Engineer: Which surface does the binder cover? The target is a B box-type domain-containing protein from Adineta steineri.

Its sequence is: MAMANNKTQCFKCNKDKITYPCEGCSQRFCLMDLTEHKQILNDELNNIANDYDEFKEIINDKKQNHSLIEQINEWEVNSIEIIRRKAQNCREIVIEHLLTFFNDIEMKFNDLSEQIKQIRHENEFKEVNLNYLKNQLIEITEILNNRSYISIQQNSQSFINEILIIISKSKFLRNNF

The starting minibinder is: SDEELARLQREGRRLARMAARMWRANGGTPRLEPAFKAVALRVLQRTHTREQAEALVEEYFGE

A model of the two together, with the target as the first chain:
């Protein structure tokens, strides 16, 4: 090389040699020591890059954990709403049944009332007519005593999709080398 | 709701009064009084306590 080749002191070995500057630190090294110096710098940069990648994975895991808590909260809200809707539907079924039941009883009472008016209009308060009215009242009473038509039975199977927390290893795997 | 229960209770009372009126329209015959009272009591017990239903039956049949 046709450089101005005054020997200077190598920063590492301190011997008077042909030296070359490191572009990063501006210190002068002989060729062998410069090669080693650059390798050391490259290794330090790789360590910093690896530390950065490792730190980035930790931050992403914390961000995912925050999202997991939000998912649990959403499940809670949705599950409460499912329970509230189911209870309201059950109440509506019971109310409709009772209203229908009372309408059926009223129809029977209206029929009985007309029969009583007819008996009274015709002045036919005979034993046969009194026994007939008694038997109609017994029939209505039997309908009223039928409690087995509607009841509450708890279903043993879950209607809410339960969640589980799974904790696993291997979050720290690097990409393939 | 509370308003829906109150409506059901009013319907039960209306039917119990109707049973009492039918008994009086049949001449208030003592032979049939227990049968009419039983129907009214059972109707009322769907939406009232036993104590409330018994008191209402005595009121409606005493009118």
């Amino acid at each position: 090389m046709a450089m101005a080749n005054n020997k200077t002191q190598c920063f590492k070995c301190n011997k008077d040699k042909i030296t070359y500057p490191c572009e990063g630190c501006s210190q002068r090294f002989c060729l062998m020591d410069l090669t080693e110096h650059k390798q050391i710098l490259n290794d330090e940069l790789n360590n910093i890059a690896n530390d950065y990648d490792e730190f980035k994975e930790i931050i992403n895991d914390k961000k995912q954990n925050h999202s997991l808590i939000e998912q649990i909260n959403e499940w809670e809200v949705n599950s409460i709403e499912i329970i509230r809707r189911k209870a309201q539907n059950c109440r509506e079924i019971v109310i409709e049944h009772l209203l229908t039941f009372f309408n059926d009883i009223e129809m029977k009472f209206n029929d009985l009332s007309e029969q009583i008016k007819q008996i009274r209009h015709e002045n036919e308060f005979k034993e046969v007519n009194l026994n007939y009215l008694k038997n109609q009242l017994i029939e209505i009473t039997e309908i009223l005593n039928n409690r087995s038509y509607i009841s509450i039975q708890q279903n043993s199977q879950s209607f809410i999709n339960e969640i589980l927390i799974i904790i696993s290893k291997s979050k720290f795997l690097r990409n393939n080398f | 709701s509370d308003e829906e229960l109150a409506r059901l209770q009013r319907e039960g009372r209306r039917l119990a009064r109707m049973a009492a009126r039918m008994w009086r329209a049949n001449g208030g015959t003592p032979r049939l009084e227990p049968a009419f009272k039983a129907v009214a009591l059972r109707v009322l017990q769907r939406t009232h306590t036993r104590e409330q239903a018994e008191a209402l039956v005595e009121e409606y049949f005493g009118e």

Analyst: It covers a largely hydrophobic, helical surface that includes the target's Leu98, Phe102, Phe109, Leu137 and Leu144, with the acidic Glu106 and Glu127 alongside. The binder's first and second helices lie against it. The structures here are computed, so every effect on binding is a prediction, not a measurement. Each trial is compared with the parent sequence, meaning the best design up to that point.

Engineer: What happens with methionine 18 to leucine, in the binder's first helix?

Analyst: It is computed to be unfavorable. Met18 rests against the target's Phe109 and Asn110, whereas the leucine variant cannot be placed on the target with confidence. Methionine's flexible, unbranched chain may fit this spot better than a branched one. Met18 stays.

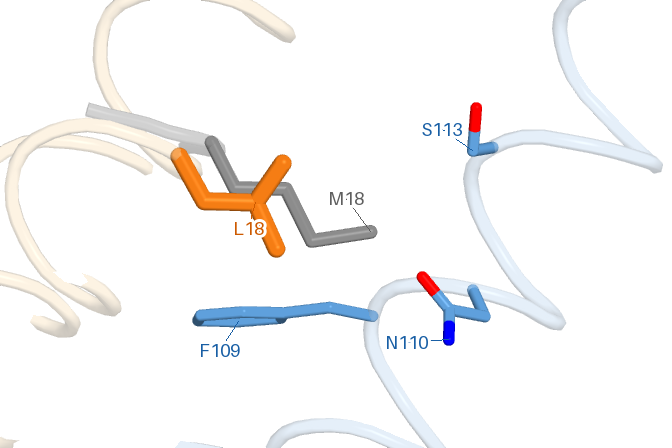
Methionine 18 to leucine, with the old side chain gray, the new one orange, and the target's Phe109, Asn110 and Ser113 blue. Each close-up shows one of several predicted models, with close polar atoms joined by dashes; the description keeps to bonds found in a majority of the models.

Engineer: And leucine 8 to valine, earlier in that helix?

Analyst: That edit is computed to be favorable, and it enters the parent sequence. Both side chains touch the target's Leu98, Leu99 and Phe102, so the contacts alone don't explain the gain. Possibly the shorter hydrophobic group lets the helix settle more comfortably.

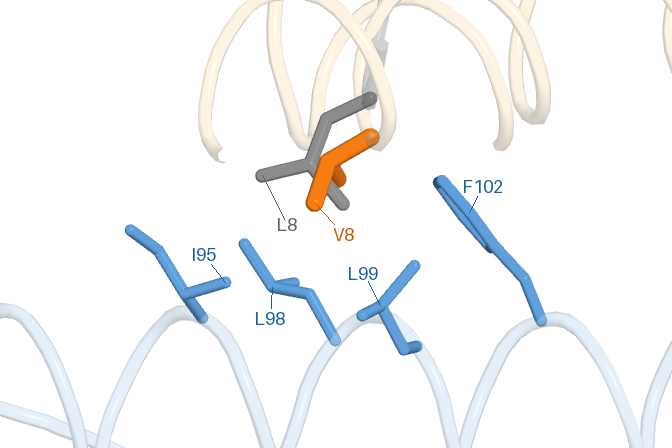
Leucine 8 to valine, beside the target's Ile95, Leu98, Leu99 and Phe102.

Engineer: What about asparagine 26 to tryptophan together with valine 39 to tryptophan?

Analyst: The pair is computed to be strongly unfavorable and is dropped. Asn26, in the binder's first helix, only grazes the target's Ile116, Phe125, Leu130 and Leu133. Val39, in the second, sits against the target's Phe109, Leu137 and Ile140. With both tryptophans, no reliable bound arrangement emerges. Crowding is plausible, but neither edit can be singled out.

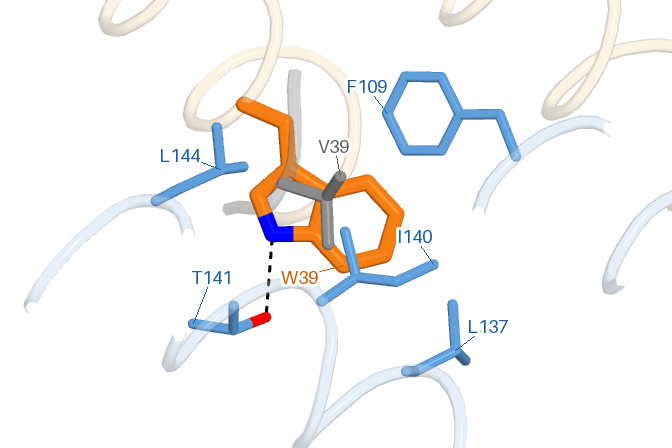
Valine 39 to tryptophan, with the target's Phe109, Leu137, Ile140 and Leu144.

Engineer: How does leucine 15 to phenylalanine fare?

Analyst: It is computed to be strongly unfavorable. Leu15, midway along the binder's first helix, meets the target's Phe102, Glu106 and Phe109, and the variant has no dependable placement. A rigid ring may be too large for the space between those target rings. The parent sequence keeps leucine.

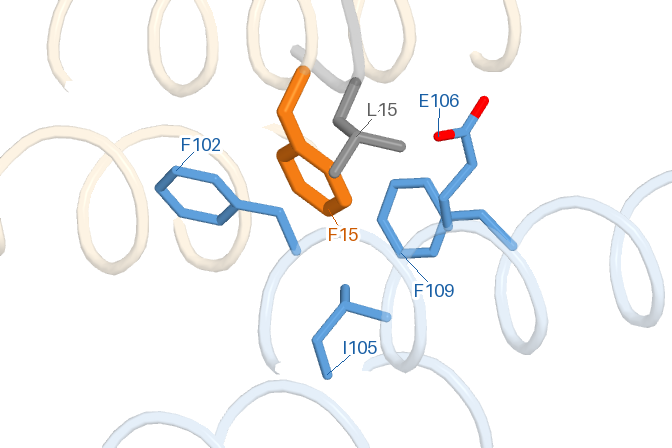
Leucine 15 to phenylalanine, among the target's Phe102, Ile105, Glu106 and Phe109.

Engineer: What does valine 8 to arginine do?

Analyst: The effect is computed to be strongly unfavorable, so valine stays. Val8 lies on the target's Leu98, Leu99 and Phe102, and with arginine the binder's position becomes uncertain. Burying a charge is costly, and this nonpolar patch probably offers nothing in return.

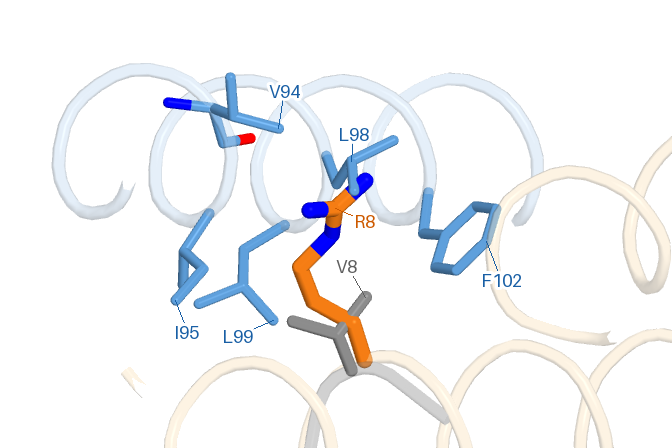
Valine 8 to arginine, overlaid on the parent's pose near the target's Ile95, Leu98, Leu99 and Phe102.

Engineer: And glutamate 11 to tryptophan?

Analyst: This trial is computed to be unfavorable. The binder's Glu11 touches the target's Phe102 and lies near the like charge of its Glu106. Tryptophan would remove that repulsion, yet it yields no trustworthy complex. Its bulk may cost more than the charge relief gains, and Glu11 remains.

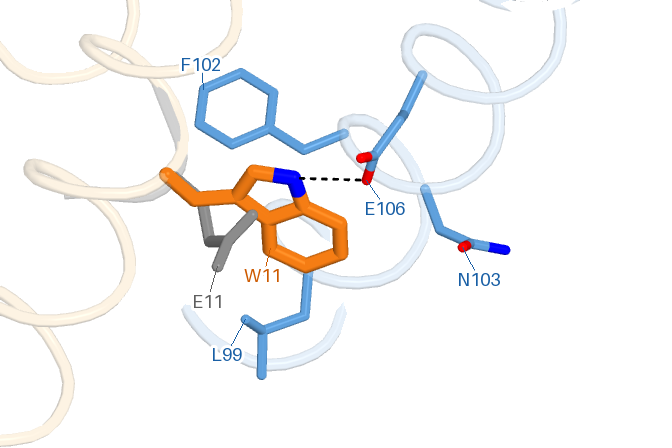
Glutamate 11 to tryptophan, with the target's Leu99, Phe102, Asn103 and Glu106.

Engineer: What comes of methionine 22 to phenylalanine with arginine 42 to serine?

Analyst: Together they are computed to be about neutral, and the parent sequence stands. In the binder's first helix, Phe22 keeps methionine's contacts with the target's Phe109, Leu112 and Ser113 but loses Ile116. In the second, Ser42 touches the target's Leu144 and hydrogen bonds to its Asn145, as arginine does. Elsewhere, the binder's Val8 loses the target's Phe102, and Met18 trades the target's Asn110 for Glu106. The edits could each be harmless or could offset one another.

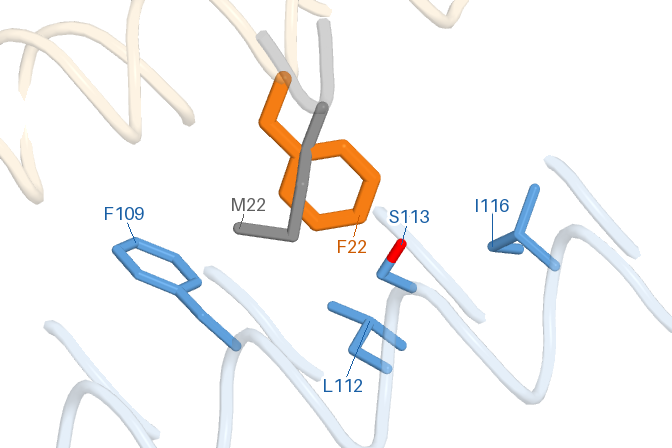
Methionine 22 to phenylalanine, beside the target's Phe109, Leu112, Ser113 and Ile116.

Engineer: How about glycine 12 to isoleucine?

Analyst: It is computed to be strongly unfavorable and is not kept. Gly12, in the binder's first helix, just brushes the target's Phe102, and the isoleucine variant finds no convincing fit. The absence of a side chain may be what leaves room for that target ring.

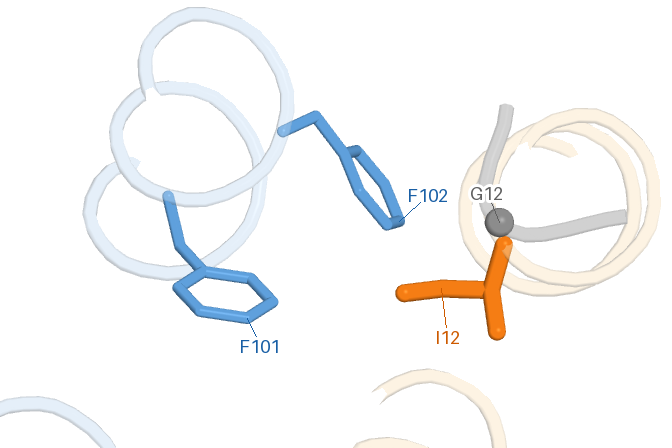
Glycine 12 to isoleucine, next to the target's Phe101 and Phe102.

Engineer: And alanine 19 to leucine?

Analyst: This edit is computed to be favorable, so Leu19 joins Val8 in the parent sequence. Old and new side chains both reach from the first helix to the target's Phe109. With no new partner involved, the likely reason is that leucine covers the ring more fully than a methyl group can.

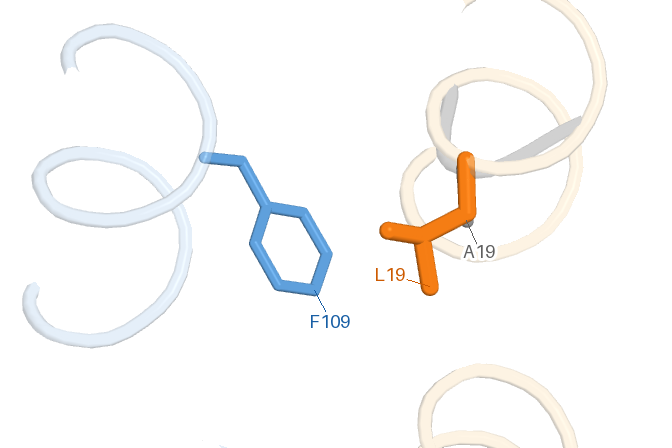
Alanine 19 to leucine, beside the target's Phe109.

Engineer: In the second helix, what about arginine 31 to leucine?

Analyst: That is computed to be strongly unfavorable. The binder's Arg31 forms a salt bridge with the target's Glu127 and a hydrogen bond to its Asn131. Leucine's side chain can make neither, which may be why the variant has no reliable placement. Arginine is retained.

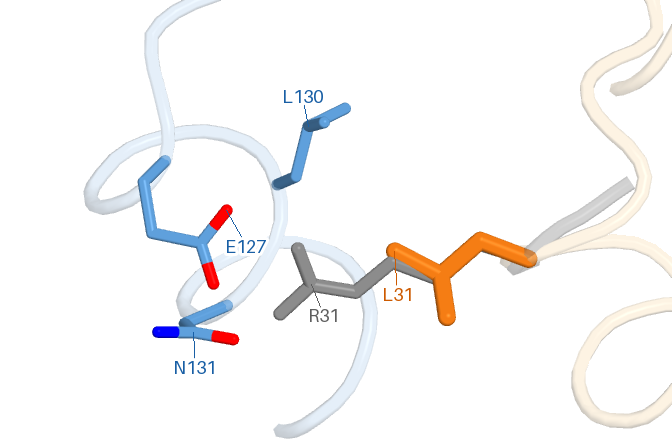
Arginine 31 to leucine, overlaid on the parent's pose with the target's Glu127, Leu130 and Asn131.

Engineer: What happens with glycine 12 to phenylalanine?

Analyst: The trial is computed to be strongly unfavorable, and glycine stays. Where Gly12 hardly reaches the target's Phe102, the new ring engages both Phe101 and Phe102. The binder's Leu5 also takes over from Glu4 at the target's Ile95, and its Thr47 gains the target's Leu98. However, the binder's Met22 and Leu32 lose the target's Phe109 and Leu133, respectively. Taken with the isoleucine result, this suggests that bulk here disturbs the fit of the whole interface.

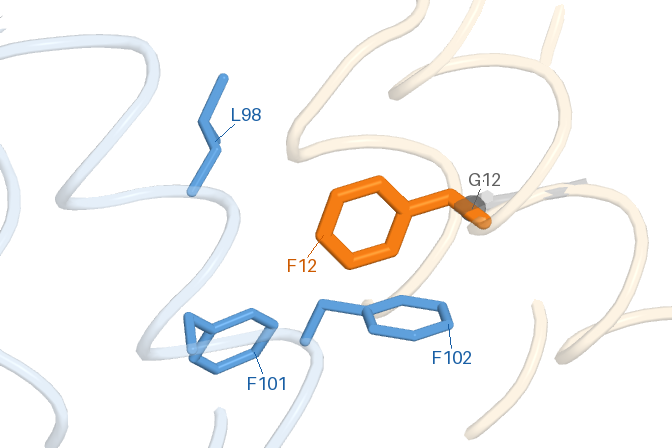
Glycine 12 to phenylalanine, with the target's Leu98, Phe101 and Phe102.

Engineer: And asparagine 26 to alanine with arginine 46 to glutamine?

Analyst: The combination is computed to be favorable, and both edits enter the parent sequence. Ala26 settles against the target's Ile116 and Phe125, which asparagine only skims. In the second helix, Gln46 keeps arginine's contact with the target's Phe102, loses Phe101, and hydrogen bonds to Arg147 instead of the Leu144 backbone. The binder's Leu32 also gains the target's Leu130. Alanine may suit its nonpolar surroundings, and glutamine may avoid repelling the target's Arg147, but the trial cannot separate their effects.

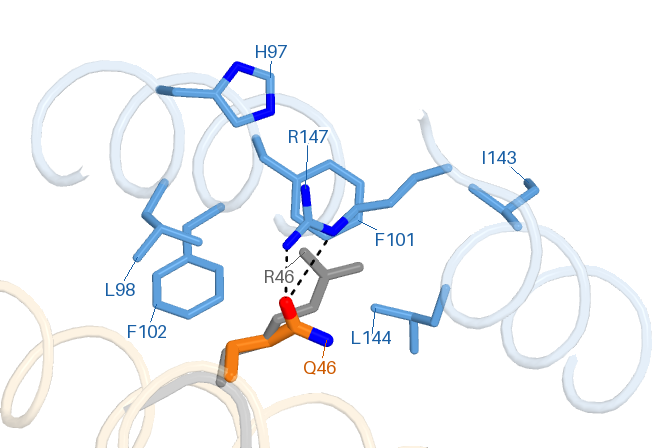
Arginine 46 to glutamine, with the target's Phe101, Phe102, Leu144 and Arg147.

Engineer: How does arginine 31 to lysine compare?

Analyst: It is computed to be roughly neutral, so arginine stays. Lys31 preserves the salt bridge to the target's Glu127, gives up the hydrogen bond to Asn131 and touches Leu130. Set beside the leucine result, this suggests that the positive charge matters more than that hydrogen bond.

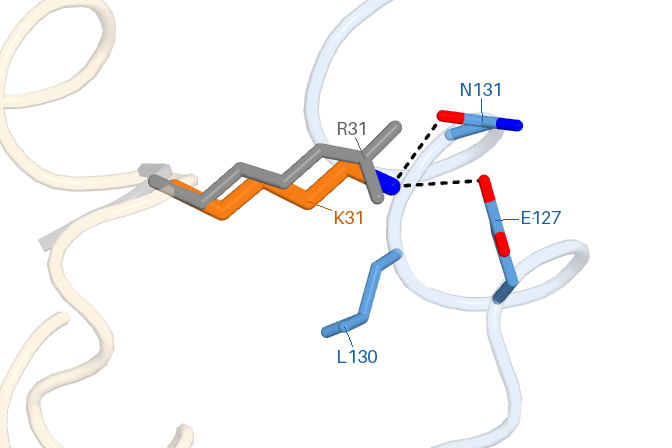
Arginine 31 to lysine, beside the target's Glu127, Leu130 and Asn131.

Engineer: What about alanine 38 to isoleucine?

Analyst: This is computed to be about neutral and is not carried forward. Ala38, in the binder's second helix, scarcely meets the target's Thr141. Isoleucine makes fuller contact there, but the neighboring Val39 loses the target's Ile140, so gain and loss may cancel.

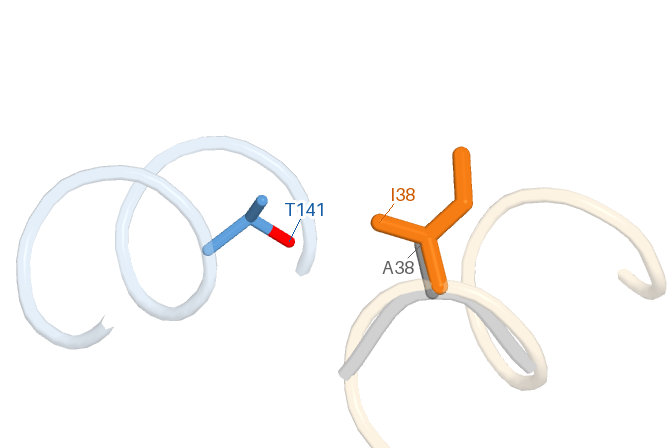
Alanine 38 to isoleucine, next to the target's Thr141.

Engineer: And valine 8 to arginine, on the current parent sequence?

Analyst: Again it is computed to be strongly unfavorable. Val8 now contacts the target's Ile95 as well as Leu98, Leu99 and Phe102, and the arginine variant still cannot be positioned confidently. The intervening edits apparently do not compensate for a long, charged side chain on this patch, and valine remains.

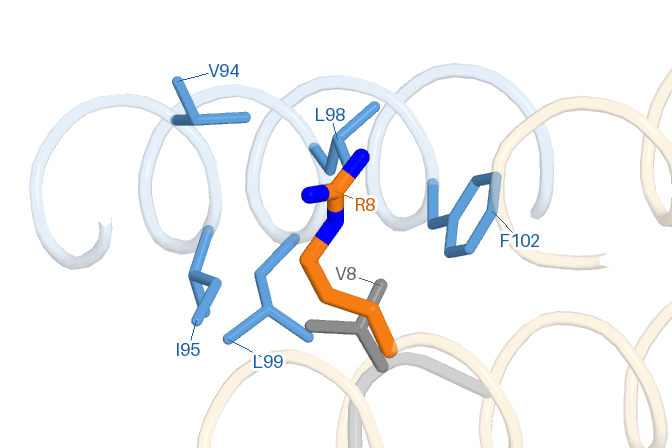
Valine 8 to arginine, overlaid on the current parent's pose near the target's Ile95, Leu98, Leu99 and Phe102.

Engineer: What does leucine 32 to tyrosine do?

Analyst: It is computed to be strongly unfavorable and is discarded. Leu32, in the binder's second helix, nestles against the target's Leu130, Leu133 and Lys134. Tyrosine loses Leu133 and instead touches and hydrogen bonds to the target's Asn131, while the binder's Arg31 loses its own bond to that residue. The binder's Ala26 and Val39 also part from the target's Phe125 and Ile140, respectively. The ring seems to fit poorly and unsettle nearby packing.

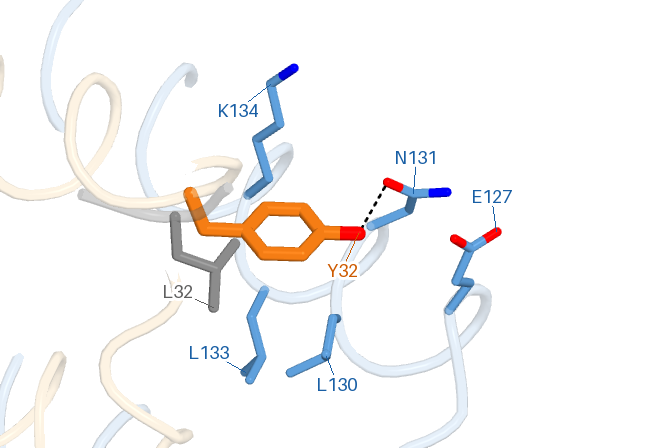
Leucine 32 to tyrosine, with the target's Leu130, Asn131, Leu133 and Lys134.

Engineer: And leucine 32 to phenylalanine?

Analyst: That too is computed to be strongly unfavorable, so leucine stays. Phe32 holds the target's Leu130 but loses Leu133 and Lys134, and the binder's Ala26 again separates from the target's Phe125. Since phenylalanine lacks tyrosine's hydroxyl, the ring itself is the likely problem in both.

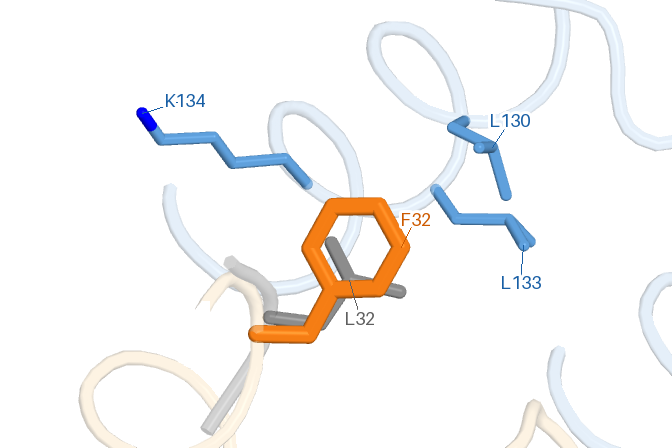
Leucine 32 to phenylalanine, beside the target's Leu130, Leu133 and Lys134.

Engineer: Which design comes out best overall?

Analyst: The one carrying leucine 8 to valine, alanine 19 to leucine, asparagine 26 to alanine and arginine 46 to glutamine. It is computed to be far more favorable than the start, and its interface is predicted with confidence.

Its sequence is: SDEELARVQREGRRLARMLARMWRAAGGTPRLEPAFKAVALRVLQQTHTREQAEALVEEYFGE

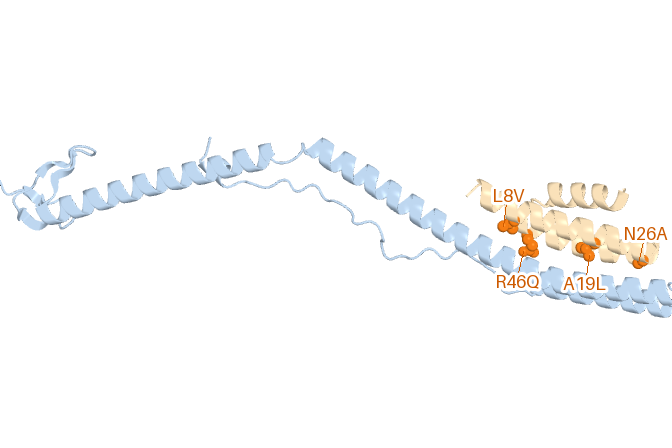
The whole final complex, with the target pale blue, the binder pale orange, and side chains that differ from the start as orange spheres.

Engineer: So what does this target want from a binder?

Analyst: The predictions favor closely sized, nonaromatic hydrophobic side chains along the first helix. Val8 covers the target's patch from Ile95 to Phe102, while the binder's Leu15, Met18, Leu19 and Met22 surround the target's Phe109. On the second helix, Leu32 meets the target's Leu130 and Leu133, and Val39 meets its Leu137 and Ile140.

They also favor a positive charge at binder position 31, facing the target's Glu127. A small Ala26 and a neutral, polar Gln46 are favored as a pair. The binder's Arg14 forms a modelled salt bridge with the target's Glu106, though no trial tests it.

The predictions argue against arginine at binder position 8, bulk in place of Gly12, leucine at 18 or 31, aromatic rings at 11, 15 or 32, and tryptophans at 26 and 39 together. Extra size is predicted to help at position 19, but elsewhere a new contact can come at the expense of the surrounding fit.